# A nanobody at the surface of an ANTAR domain

A helical glutamate stood out in this site, drawing an arginine, a serine and an asparagine of the binder around it. It belonged to an ANTAR domain-containing protein from Micromonosporaceae, and the binder was a 126-residue nanobody. Structures and binding effects alike were inferred by computation, and none was observed.

Target sequence: MQTALRSRVLIEQAKGVLAERLKLDMAEAFTLLRGDARNHNRRLSDLAQAIVDGTEQIPPATVANPPR

Starting nanobody: QVQLQESGGGLVAAGGSLRLSCAASGNITFIYDMGWYRQAPGKERELVASIRSNGRTKYADSVKGRFTISRDNAKNTVYLAMASLKPEDTAVYYCAAEIITLRPGRGVPLTRTRYWGQGTQVTVSS

A model of the two together, with the target as the first chain:
């Protein structure tokens, strides 16, 4: 009961952190979170916890140069 | 580990149309945007059009009203429909995609990487 609510809160908090730091909307932030969790075989709530605890470094958005 | 494959370039008469496609494959977490850049001989590479994961588009002024970008997120593919082509549209067209990855584990930095295709030639004859 409360475990499911706590996981949802963590996921929403992580989406907020990603959206703010990366200048994403909330749907984009969720897509990123899910894609990263899937690619690294991590539970979504575990990844969300790591982001909320500030253990992930999130650099500002950058514009990459074209290849030469 | 990400590859972009362009197709659809070629030779076309002025006033004609072409449709470029670019499919991204490999280890993809989240494609923030996809788009097309072009480079004519002696000129710097310029943005032609881009489309963000949320559907928002940007166009160079020189192609507005003539080119349309669209995206199929399920296929990780971007398209550029080019109409009313002019000789000044002649260039190598490059597909680009910006991909965001969160690294696992504590303290691992986020990566934000732009990948480029090899380019496809578009030539518009007078």
């Amino acid at each position: 009961m409360q475990t499911a609510l706590r996981s949802r809160v963590l996921i929403e908090q992580a989406k907020g952190v990603l959206a703010e730091r990366l200048k994403l909307d909330m749907a984009e932030a969720f897509t990123l979170l899910r894609g990263d969790a899937r690619n690294h075989n991590r539970r979504l709530s575990d990844l969300a916890q790591a982001i909320v605890d500030g253990t992930e470094q999130i650099p500002p958005a950058t514009v990459a140069n074209p290849p030469r | 580990q990400v590859q972009l494959q362009e197709s659809g370039g070629g030779l076309v008469a002025a006033g004609g149309s072409l449709r470029l496609s670019c499919a991204a494959s490999g280890n993809i977490t989240f494609i923030y945007d996809m788009g097309w850049y072009r480079q004519a001989p002696g000129k710097e590479r310029e943005l032609v059009a881009s489309i963000r994961s949320n559907g928002r588009t940007k166009y160079a002024d020189s192609v507005k009203g003539r080119f349309t970008i669209s995206r199929d997120n399920a296929k990780n593919t971007v398209y550029l429909a080019m109409a009313s082509l002019k000789p000044e549209d002649t260039a190598v067209y490059y597909c680009a995609a910006e991909i965001i990855t969160l690294r696992p584990g504590r303290g691992v930095p986020l990566t934000r990487t732009r990948y480029w295709g090899q380019g496809t030639q578009v030539t518009v004859s007078s």

Numbering runs sequentially along each chain, without an antibody scheme, and residues are the binder's unless assigned to the target. The glutamate, target Glu28, faced CDR2. CDR1 lay along the same helix, while CDR3 reached across several leucines to the target's proline-rich tail. Each mutant was built on, and compared with, the best design so far, called the working design.

## The tail and the glutamate patch

R112S/R114E replaced CDR3 arginines that rested on Ala61 and Ala64 of the target's tail. The pair was likely a setback for binding. No reliable pose emerged, so neither the lost reach nor the added negative charge could be singled out.

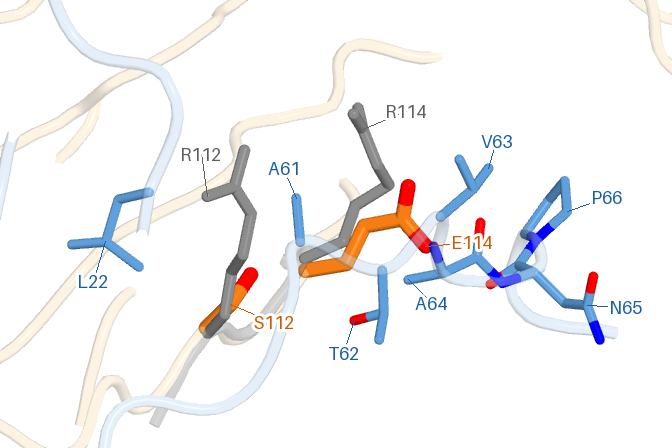
R112S/R114E laid onto the earlier pose beside target Ala61 to Pro66, with old side chains gray, new ones orange and target residues blue. The close-ups each come from a single predicted structure, whose polar contacts are dashed; the description keeps to bonds found in a majority of the models.

F30L exchanged the CDR1 ring lying against target Leu24, Glu28, Thr31 and Leu32. Set against the working design, this variant was predicted to bind more weakly. Leucine reached the same residues, but Asn54 lost its hold on target Glu28. The broader ring probably filled the patch better and helped seat CDR2.

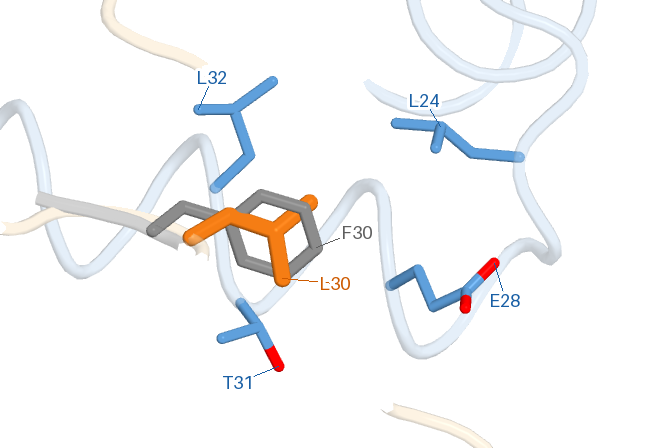
F30L among target Leu24, Glu28, Thr31 and Leu32.

S53W put tryptophan in place of a serine hydrogen-bonded to target Glu28. Its effect was to reduce predicted binding. The complex could not be modelled with confidence; an indole may have been too bulky here.

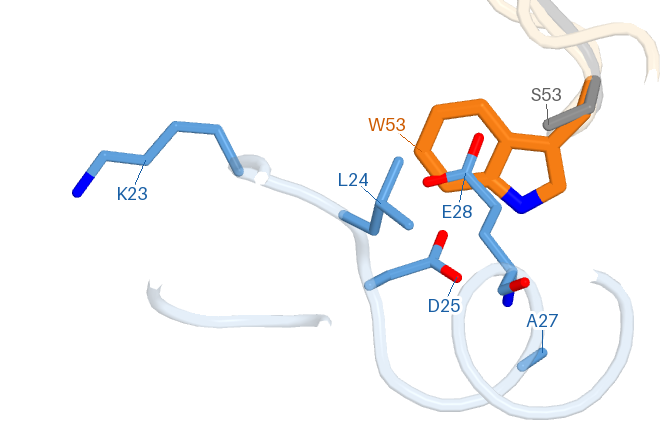
S53W laid onto the earlier pose near target Leu24, Asp25 and Glu28.

N54V/R114A removed an asparagine hydrogen-bonded to target Asp25 and Glu28, along with the arginine on target Ala64. Binding dropped, per the model, and the pose was again uncertain. Valine has no side-chain donor for an aspartate, although either substitution could have been responsible.

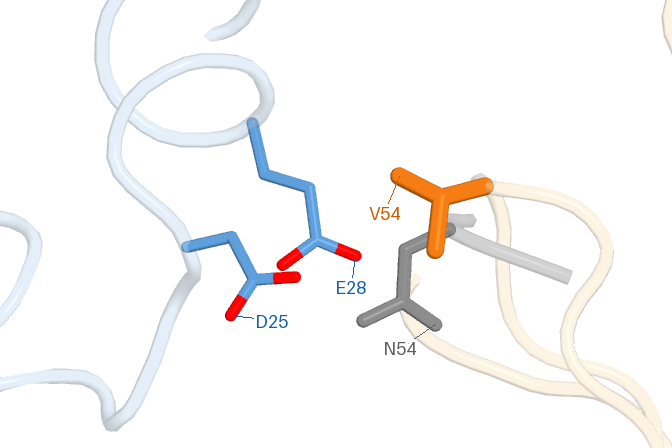
N54V beside target Asp25 and Glu28.

## CDR1 and its neighbours along the helix

T29S took a methyl group from a threonine that lay on target Gly35 and Asp36 and hydrogen-bonded to target Asn39. It was likely an improvement in binding, and was carried forward. Serine bonded to both Asp36 and Asn39 of the target, though Ile28 lost its backbone bond to the latter. The unbranched side chain presumably turned its hydroxyl more freely.

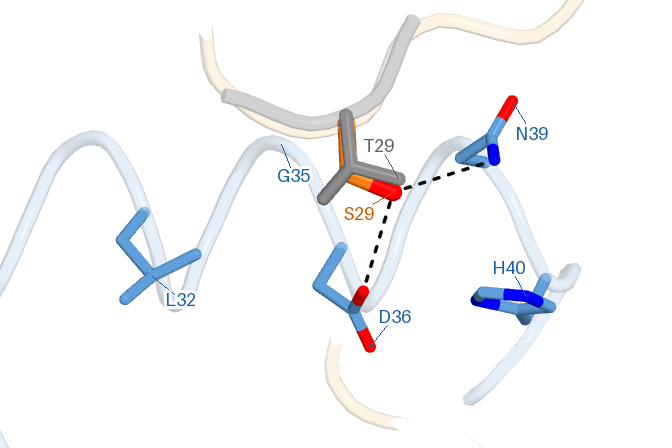
T29S beside target Gly35, Asp36 and Asn39.

N54P returned to the asparagine bridging target Asp25 and Glu28. The variant was a weaker predicted binder than the working design. Proline made no lasting contact, and Ser53 lost its bond to target Glu28. Arg56 gained salt bridges to both target acids, but these apparently could not replace the close hydrogen bonds.

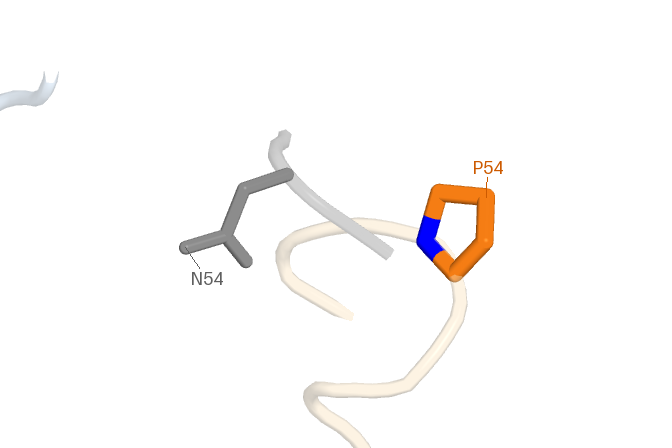
N54P with the old binder laid onto the new pose, and no target residue near enough to draw.

F30N/L102R altered the CDR1 ring and a CDR3 leucine that sat on target Leu18, Leu32 and Asp36. Together they sharply reduced predicted binding. The pose moved, and Asn30 found no stable partner. Arg102 paired with target Asp36 and Glu56 but approached the like-charged target Arg42. Salt bridges seemed a poor exchange for hydrophobic packing, though the substitutions were not separated.

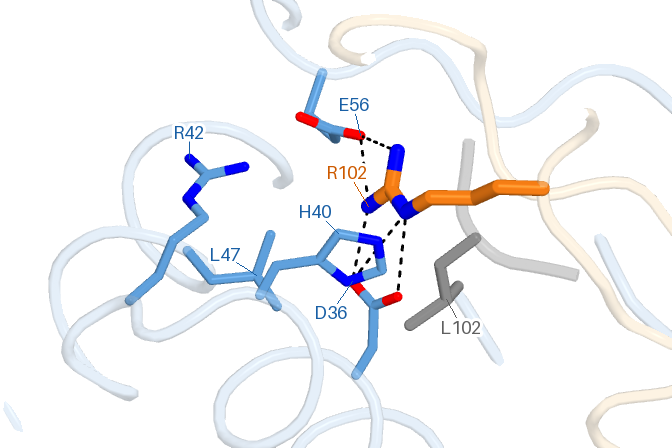
L102R near target Asp36, Arg42 and Glu56, with the old binder laid onto the new pose.

Y32S shortened a tyrosine whose only partner was target Leu24. Modelled binding fell steeply, leaving no dependable pose. So modest a contact hardly explained the loss; the ring may also have supported the binder's loops.

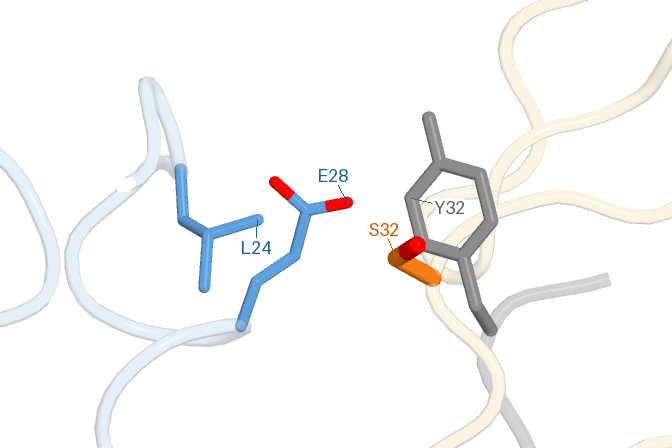
Y32S near target Leu24 and Glu28.

## CDR3 at the base of the tail

L110G removed a side chain resting on target Leu22. It was likely a gain for binding, and joined the working design. Glycine only grazed target Gln57 and Pro59, but Leu102 now reached target Leu47 and Glu56, and the Arg103 backbone bonded to target His40. Less bulk or more flexibility probably let the loop settle.

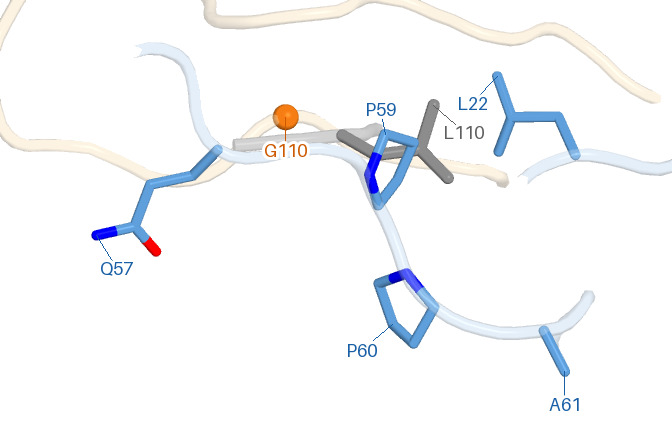
L110G near target Leu22, Gln57 and Pro59.

R103K changed that arginine, which also leaned on target Glu56 and lay near target Arg42. The variant was predicted to bind about as well as the working design and was not kept. Lysine bonded to target Glu56 through its backbone, suggesting that the guanidinium group was dispensable.

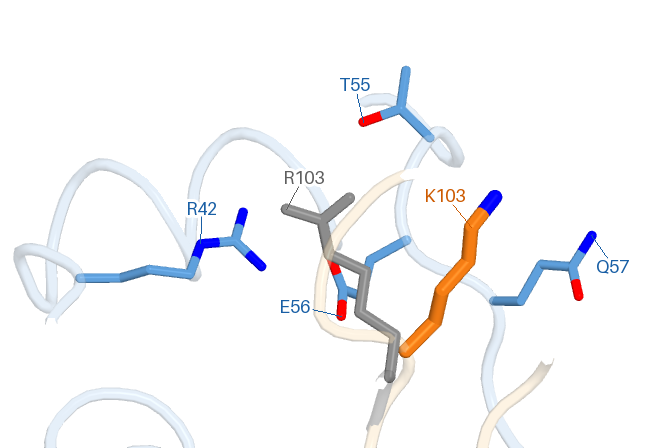
R103K near target Arg42 and Glu56.

## CDR2 and the edges of the site

R52N/T113I replaced the arginine salt-bridged to target Glu28 and a threonine skimming target Val63 and Asn65. The effect was a large cut in predicted binding. Neither new residue held a contact, the binder shifted, and Leu102 lost its backbone bond to target Asp36. The missing salt bridge was the likelier cause, but was not tested alone.

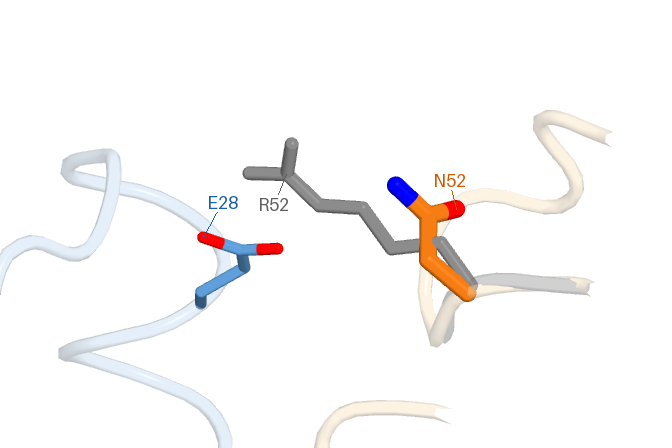
R52N beside target Glu28, with the old binder laid onto the new pose.

S53R offered a positive charge in place of the hydroxyl bonded to target Glu28. Binding declined in the model. Arginine lay on target Thr31 without forming a salt bridge, and in the altered pose Ser29 lost target Asp36 and Asn39. Like tryptophan, it was probably too large.

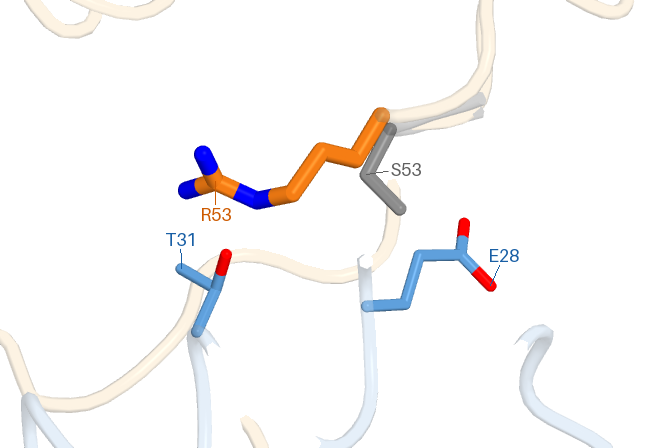
S53R near target Glu28 and Thr31, with the old binder laid onto the new pose.

S53N exchanged the same hydroxyl for an amide. It was likely a wash for binding, and serine stayed. Asparagine rested against target Glu28 without the hydrogen bond, so compactness seemed to matter more than that bond.

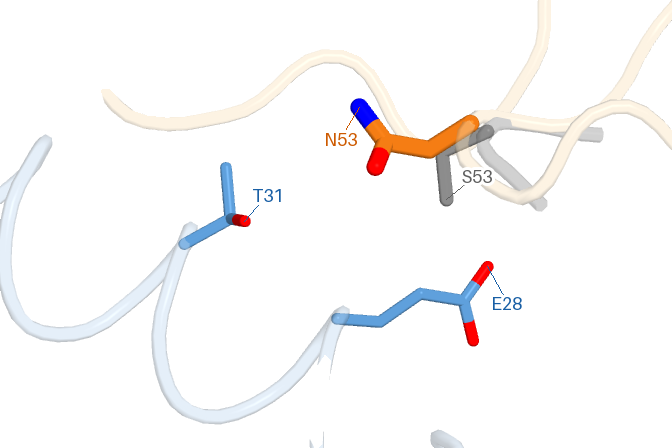
S53N near target Glu28 and Thr31.

T111E placed an acid where threonine brushed target Pro59. The variant was an equivalent binder by prediction and was set aside. Glutamate found no regular partner, and as the pose shifted, CDR3 traded some contacts for others, apparently evenly.

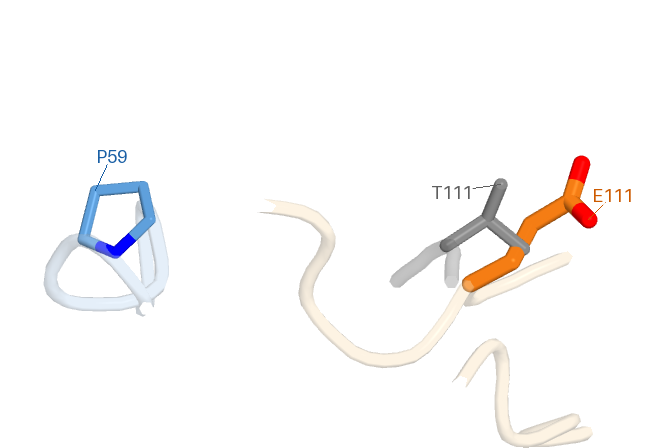
T111E near target Pro59.

N54R lengthened the residue that bonded to target Asp25 and touched target Glu28. This lowered predicted binding. Arginine did form a salt bridge with target Asp25, but the binder moved, breaking the bonds from Ser29 to target Asn39 and from Leu102 to target Asp36. As with valine and proline, the replacement seemed to lack asparagine's short polar reach.

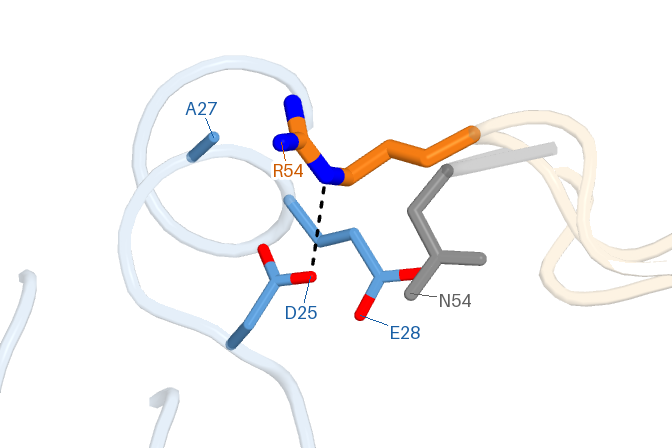
N54R beside target Asp25, Ala27 and Glu28.

## CDR3 from its tip to the proline-rich tail

P104G/V108G removed a proline that lightly touched target His40 and a valine with no persistent contact. Binding rose, per the model, and both substitutions were adopted. The Gly104 backbone bonded to target Arg42 and Glu56, while Gly108 just reached target Gln57. Replacing proline frees a backbone NH, and both glycines may have helped the loop turn; their shares were unresolved.

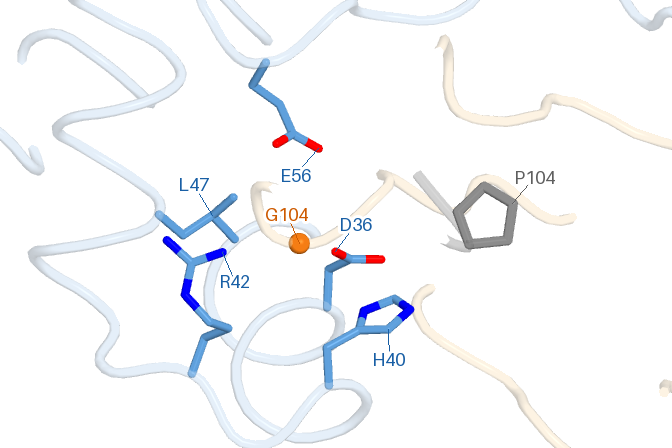
P104G near target His40, Arg42 and Glu56, with the old binder laid onto the new pose.

S29H/R112F changed the serine bonded to target Asp36 and Asn39, and an arginine now lying along the tail, bonded to the backbone of target Leu22, Ala61 and Ala64. The pair was likely a major setback for binding. His29 kept a bond to target Asp36, but Phe112 touched only target Pro59. A phenyl ring cannot reproduce arginine's hydrogen bonds, although the larger histidine may also have contributed.

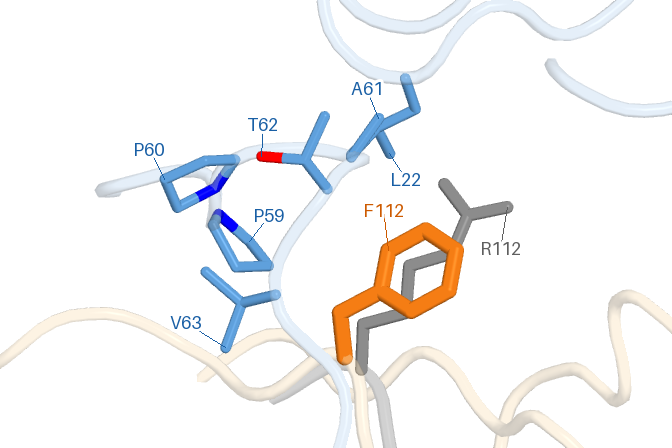
R112F near target Leu22 and Pro59 to Val63.

P109R/T113Y replaced a proline on target Gln57 and a threonine at the fringe of target Val63. This variant was predicted to bind more strongly and became the working design. Arg109 hydrogen-bonded to target Gln57 and the backbone of target Ile58. Tyr113 lay along target Ala64 to Pro67, and Arg114 paired backbones with target Ala64. Aromatic rings pack well against proline, but either substitution could have supplied the gain.

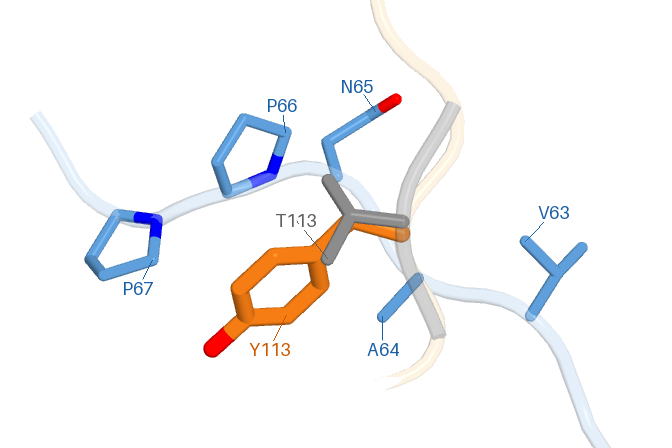
T113Y along target Val63 to Pro67.

G104W/G105R added large side chains to glycines whose backbones now bonded to target Asp36 and Glu56, respectively. Together they greatly reduced predicted binding. Trp104 lay on target Arg42 and Leu47, Arg105 had no settled partner, and both backbone bonds vanished as the pose changed. The turn probably needed a close approach that one or both side chains prevented.

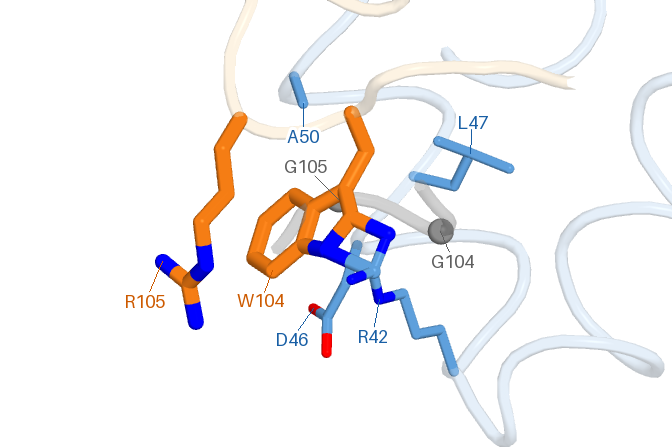
G104W/G105R near target Arg42, Asp46, Leu47 and Ala50, with the old binder laid onto the new pose.

## The assembled interface

The best design carried T29S/P104G/V108G/P109R/L110G/T113Y. It was predicted to bind far better than the starting nanobody, with a confidently modelled interface.

Final nanobody: QVQLQESGGGLVAAGGSLRLSCAASGNISFIYDMGWYRQAPGKERELVASIRSNGRTKYADSVKGRFTISRDNAKNTVYLAMASLKPEDTAVYYCAAEIITLRGGRGGRGTRYRYWGQGTQVTVSS

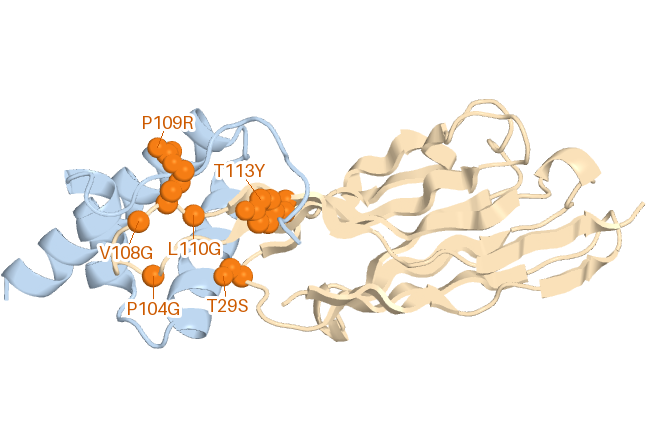
The final complex, with the target pale blue, the binder pale orange and side chains that differ from the start as orange spheres.

## What this target asked of a binder

Around target Asp25 and Glu28, the predictions favored Arg52 for a salt bridge, a compact polar residue at 53 and asparagine at 54. Over the target's leucines they favored the rings of Phe30 and Tyr32 with the aliphatic Ile100 and Leu102. Beside target Asp36 and Asn39, they favored the small hydroxyl of Ser29.

In CDR3, the predictions favored glycines at 104, 105, 108 and 110, with backbone bonds to target Asp36, Glu56 and Gln57. Along the tail they favored Arg109 and Arg112 as hydrogen-bond donors and Tyr113 against the prolines, though much of the CDR3 evidence came from paired substitutions. They disfavored bulk at 53 or at the CDR3 tip, loss of the CDR1 rings, and new salt bridges won at the expense of existing packing and short hydrogen bonds.